Nanobody recognition of a Nocardiaceae N-acetyltransferase

The target is an N-acetyltransferase from Nocardiaceae.

Target sequence: MFYRGAMMSEDVIIRAPEFTDAAEIARVHTAVWRSTYGGTVPEAYLDAGSIDRRTAHWQRVLRLHSTDHAVAIAELDSAVVGLAHCGVEDGRRKLFALYVLDDYHGTGIGQQLLDAVLTEEPTELWVAQDNHRAVAFYRRNGFIPDGVAQDFPGVDGFLTIRMMRANA

Starting nanobody sequence: QVQLQESGGGLVQPGGSLRLSCAASGSISSLNVMGWYRQTPGNQRELVATIWIDGNAKYADSLKGRFTISRENAENTVYLQMNSLKPEDTAIYYCKYYKLGWNLHTTSYWGQGTQVTVSS

All structures and binding effects described here are computed, and none has been measured.

1. The first design has phenylalanine in place of Leu100, a CDR3 residue that rests against target Pro153. The modelled interface deteriorates, and the starting nanobody remains the parent sequence. The ring meets target Tyr45 and Phe152 instead, while binder Trp102 loses its backbone hydrogen bond to target His29 and its contacts with Ser50 and Arg53. The added bulk may displace the neighbouring part of the loop.

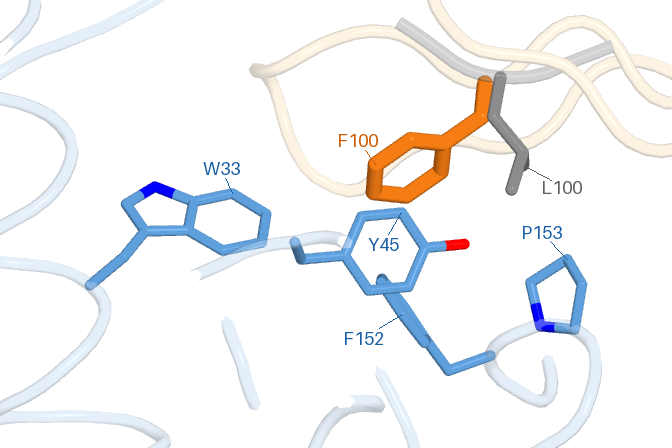
Phenylalanine (orange) in place of Leu100 (gray), with target Trp33, Tyr45, Phe152 and Pro153 in blue. In every panel, a dashed line is a polar contact in that particular model; the discussion ignores those that don't recur across predictions.

2. This design combines arginine in place of Leu31, serine in place of Thr50 and isoleucine in place of Leu100. Leu31 in CDR1 contacts target Tyr45, Thr50 in CDR2 grazes Gly154, and Leu100 meets Pro153. It scores below the parent sequence. Arg31 and Ile100 keep those partners, while Ser50 has none. Arg31 also brings a positive charge close to target Arg53, so repulsion may contribute.

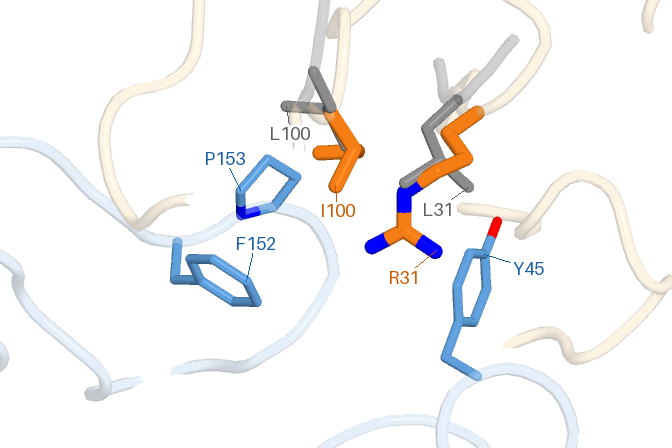
Isoleucine in place of Leu100 and arginine in place of Leu31, with target Tyr45, Phe152 and Pro153.

3. The swaps are methionine in place of Asp54, asparagine in place of Leu104 and lysine in place of His105. Asp54 in CDR2 has no regular partner. In CDR3, Leu104 lies among target Trp33, Trp126, Val127, Phe152, Phe158 and Thr160, and His105 lies along target strands, hydrogen bonding to the Leu95 backbone. The predicted loss is large, and the nanobody cannot be placed reliably. Altering two well-embedded neighbours together is a plausible cause.

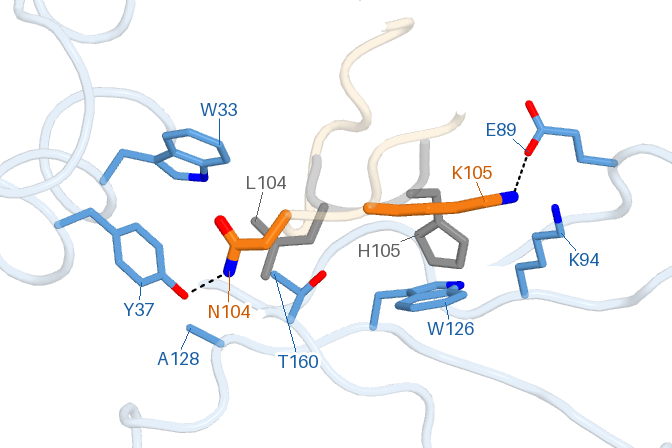
Asparagine in place of Leu104 and lysine in place of His105, with target Trp33, Tyr37, Glu89, Lys94 and Trp126.

4. Isoleucine goes in place of Trp52, a CDR2 residue lying against target Pro42 and Tyr45. The design scores about level with the parent sequence, which is retained. Ile52 only brushes target Ala44 and Tyr45, and binder Trp102 trades some contacts for others. The large ring at position 52 appears dispensable.

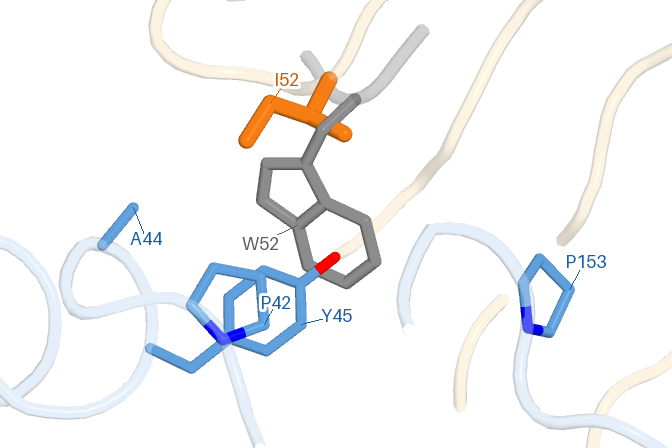
Isoleucine in place of Trp52, with target Pro42, Ala44, Tyr45 and Pro153.

5. This design has alanine in place of Gly101, which skims target Tyr45 from CDR3. It is a poorer predicted binder. Ala101 finds no lasting partner. Binder Lys99 gains a salt bridge to target Glu89, but binder His105 loses its hydrogen bond to target Leu95 and its contact with Leu125. In this setting, a side chain may disturb the loop without adding packing of its own.

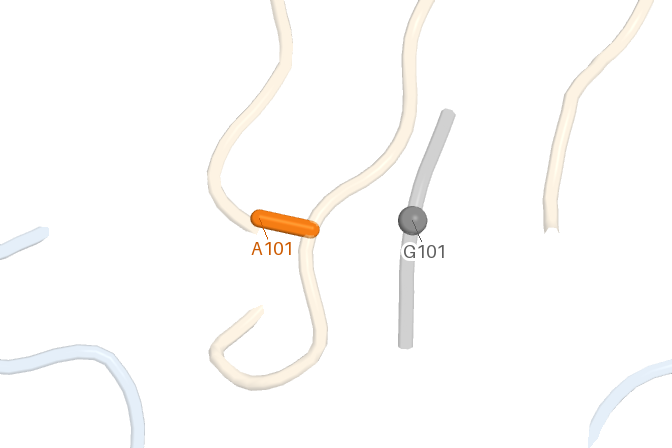
Alanine in place of Gly101, with no target residue near enough to draw.

6. Tyrosine in place of Val33 and asparagine in place of Thr50 accompany alanine in place of Leu104. Val33 in CDR1 lightly touches target Pro153 and Gly154, Thr50 grazes Gly154, and Leu104 occupies the target's aromatic pocket. The design scores far below the parent sequence, and no dependable binding geometry emerges. Alanine probably leaves the pocket underfilled, though the other swaps may share the blame.

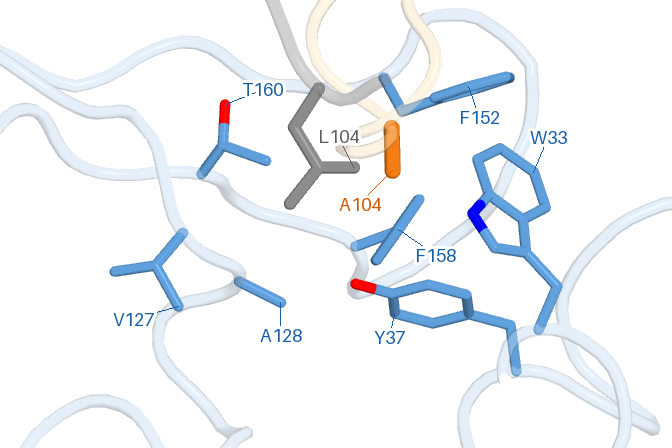
Alanine in place of Leu104, with target Trp33, Tyr37, Val127, Phe152 and Phe158.

7. The single swap is methionine in place of Leu104, in the pocket lined by target Trp33, Trp126 and Phe152. The result is inferior by the score. Methionine keeps all of leucine's partners and adds target Tyr37. Next door, binder His105 gains a hydrogen bond to target Trp126 but loses Leu95, Phe96 and Leu125. The extra reach seems to come at its neighbour's expense.

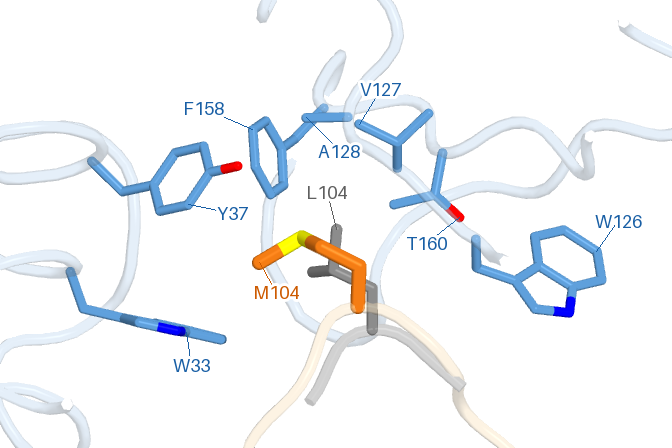
Methionine in place of Leu104, with target Trp33, Tyr37, Trp126 and Phe158.

8. Leucine goes in place of Gly101, whose only contact is a glancing one with target Tyr45. A predicted loss follows. Leu101 just reaches target Glu89, binder Leu100 leaves target Pro153, and binder His105 again loses its hydrogen bond to target Leu95. With these neighbours, the side chain apparently packs too little to repay the disturbance.

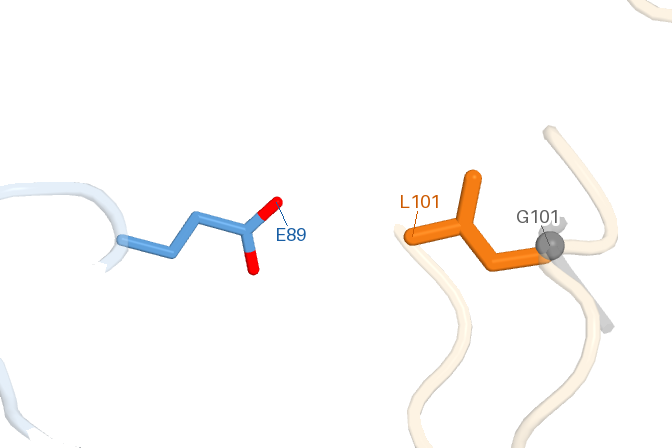
Leucine in place of Gly101, with target Glu89.

9. This design has phenylalanine in place of Thr106, a CDR3 residue that hydrogen bonds to target Gln150 and touches Phe152 and Pro153. The modelled interface improves, and the design becomes the parent sequence. Phe106 lies against the same residues without the hydrogen bond. A broad ring probably suits this aromatic and proline surface better than a small polar group does.

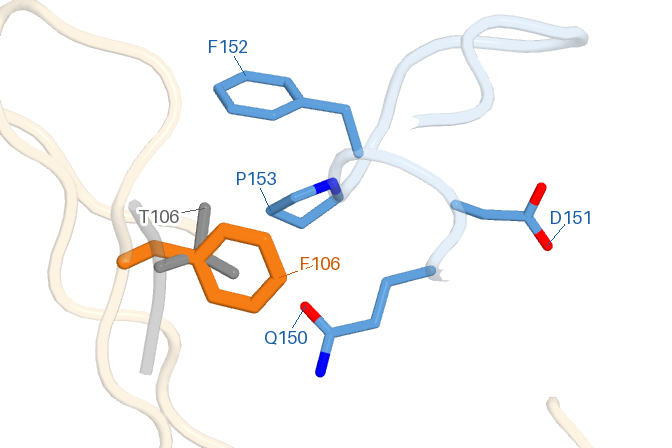
Phenylalanine in place of Thr106, with target Gln150, Asp151, Phe152 and Pro153.

10. Phenylalanine in place of Leu31 is paired with serine in place of Gly101. Both old residues meet target Tyr45, the glycine only faintly. The design scores below the parent sequence and is set aside. Phe31 contacts target Tyr45 and Arg53, and Ser101 grazes Trp33. Binder Trp52 loses a hydrogen bond to target Gly154, and binder Leu104 parts from target Trp126. A poorly packed side chain at 101 may again be responsible, but neither swap is isolated.

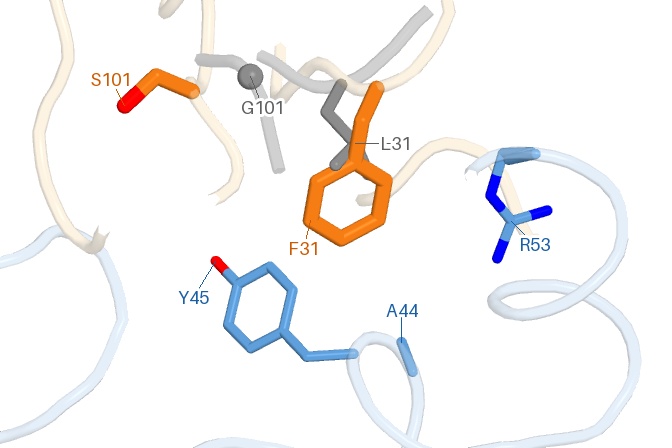
Phenylalanine in place of Leu31 and serine in place of Gly101, with target Ala44, Tyr45 and Arg53.

11. Glutamate goes in place of Ile28, a CDR1 residue with no persistent target contact. Predicted binding is essentially unchanged, and the parent sequence stands. Glu28 also lacks a partner, which probably explains why the new charge matters so little.

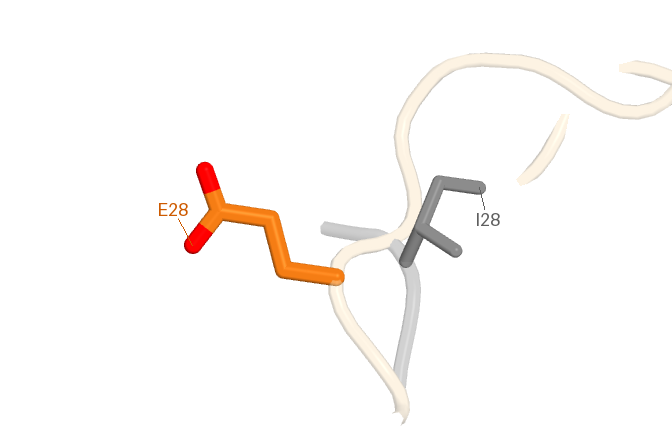
Glutamate in place of Ile28, with no target residue near enough to draw.

12. The swaps are tyrosine in place of Leu100 and isoleucine in place of Asn103, CDR3 residues that contact target Pro153 and Phe96 respectively. The modelled interface deteriorates sharply. Tyr100 adds target Phe152, while Ile103 leaves Phe96 for target His29 and Tyr99. Binder Trp102 loses target Tyr45 and Ser50, and binder Trp52 its hydrogen bond to target Gly154. The loop seems to settle less favourably despite its new contacts.

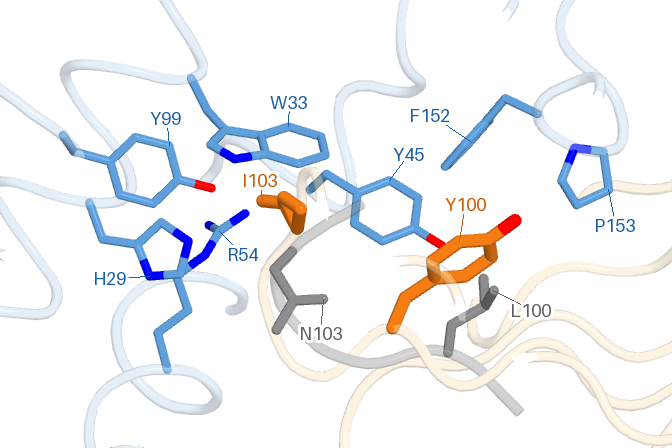
Isoleucine in place of Asn103 and tyrosine in place of Leu100, with target His29, Tyr99, Phe152 and Pro153.

13. This design has leucine in place of Trp52, threonine in place of Leu100 and leucine in place of Gly101. Trp52 contacts target Pro42 and Tyr45 and hydrogen bonds to the Gly154 backbone, Leu100 touches Pro153, and Gly101 skims Tyr45. It is a better predicted binder, and all three swaps enter the parent sequence. Leu52 keeps Pro42 and Thr100 has no regular partner, but Leu101 now nestles against target His57, Glu89 and Phe96. Binder Ser30 and Ile53 also engage target Arg53. Since Leu101 alone brings a predicted loss in design 8, context matters: smaller residues at 52 and 100 may let it reach a useful position.

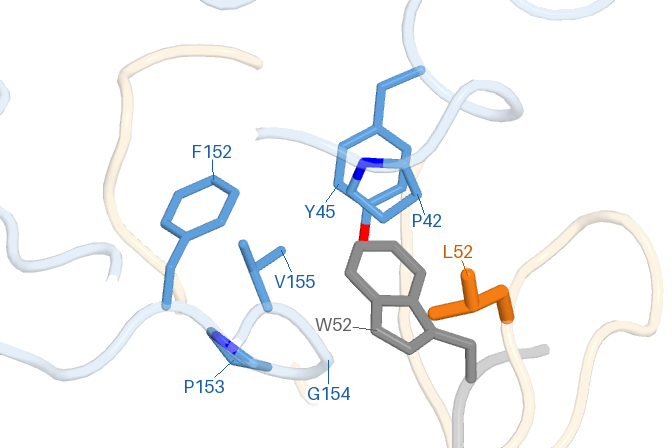
Leucine in place of Trp52, with target Pro42, Tyr45, Pro153 and Gly154.

14. Phenylalanine in place of Leu31 comes with glutamine in place of Leu104. Leu31 touches target Tyr45, and Leu104 fills the aromatic pocket, its backbone hydrogen bonded to target Thr160. The design is superior by the score and becomes the parent sequence. Phe31 covers target Ala44 and Tyr45. Gln104 keeps the Thr160 bond and stays against target Trp33, Tyr37 and Trp126, adding hydrogen bonds to Tyr37, Tyr99 and the Ala128 backbone. Its amide plausibly satisfies polar groups within the pocket, although the two swaps cannot be credited separately.

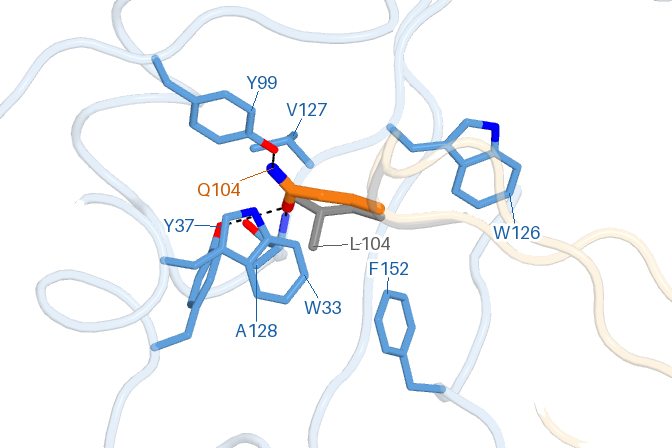
Glutamine in place of Leu104, with target Trp33, Tyr37, Tyr99, Trp126 and Ala128.

15. The swaps are leucine in place of Val33 and isoleucine in place of Leu101. Val33 rests on target Pro153, while Leu101 contacts target Glu89 and Phe96 and hydrogen bonds through its backbone to His57. The design is a far poorer predicted binder. The nanobody shifts on the target: Leu33 keeps Pro153, but Ile101 exchanges the former partners for target Tyr45. Branching next to the backbone at 101, extra bulk at 33, or both may force the move.

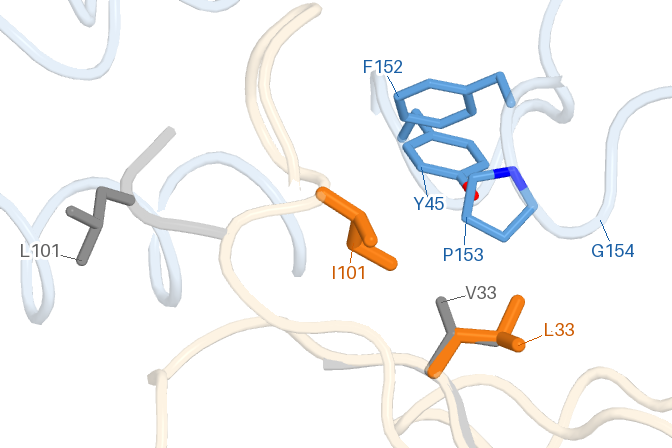
Isoleucine in place of Leu101 and leucine in place of Val33, with the old binder laid onto the new pose and target Tyr45, Phe152, Pro153 and Gly154 drawn.

16. This design has leucine in place of Gln104 and asparagine in place of Phe106. Gln104 hydrogen bonds within the pocket, and Phe106 lies against target Tyr45, Phe152 and Pro153. The predicted loss is large. Leu104 occupies the pocket without those hydrogen bonds, and Asn106 engages only target Gln150. Giving up polar pairing and aromatic packing together is the likely cost.

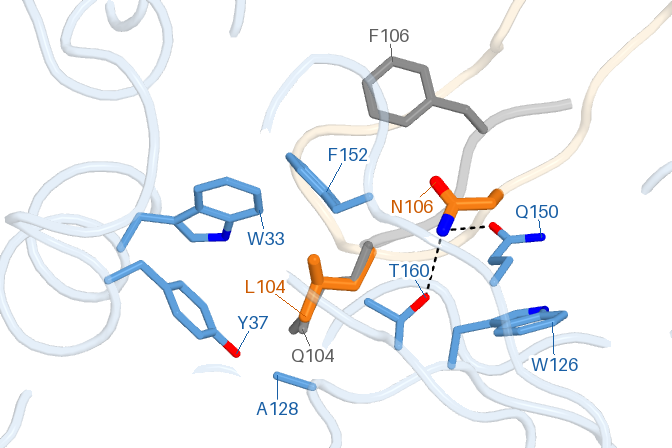
Leucine in place of Gln104 and asparagine in place of Phe106, with target Trp33, Tyr37, Ala128, Gln150 and Phe152.

Design 14 is the best overall, scoring far above the starting nanobody with a confidently predicted interface. It carries Phe31, Leu52, Thr100, Leu101, Gln104 and Phe106.

Final sequence: QVQLQESGGGLVQPGGSLRLSCAASGSISSFNVMGWYRQTPGNQRELVATILIDGNAKYADSLKGRFTISRENAENTVYLQMNSLKPEDTAIYYCKYYKTLWNQHFTSYWGQGTQVTVSS

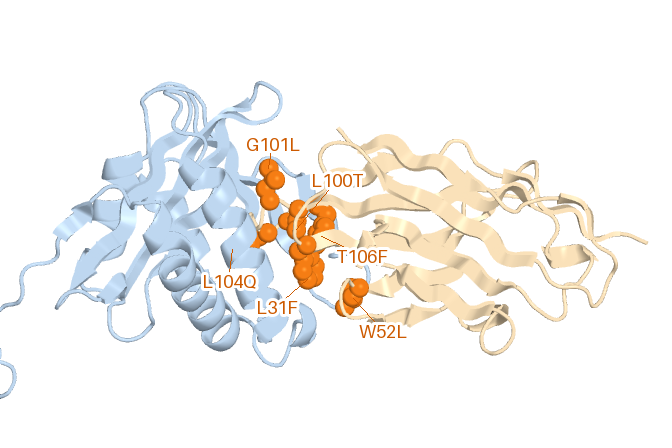
The final complex, with the target pale blue, the binder pale orange and the side chains that differ from the start as orange spheres.

The predictions favor an interface carried by binder positions 101 to 106. Glutamine suits 104, where it reaches polar groups in the target's aromatic pocket. Phenylalanine suits 106, against target Phe152 and Pro153, and is the only swap to give a predicted gain on its own. Leucine suits 101 when it can reach target Glu89 and Phe96, as it does alongside binder Leu52 and Thr100. Among the retained residues, Trp102 lies against the target's helical His29, Arg54 and His57, Asn103 against Phe96, and His105 against Trp126 and Gln150. Outside CDR3, hydrophobic side chains at 31 and 52 cover target Pro42, Ala44 and Tyr45, and binder Lys58 pairs with target Asp156.

The predictions disfavor aromatic rings at binder position 100, side chains at 101 that find little to lean on, and methionine at 104. On the weaker evidence of combined swaps, they also argue against short side chains at 104, isoleucine at 101 or 103, larger residues at 33, asparagine at 106, and a positive charge at 31 beside target Arg53.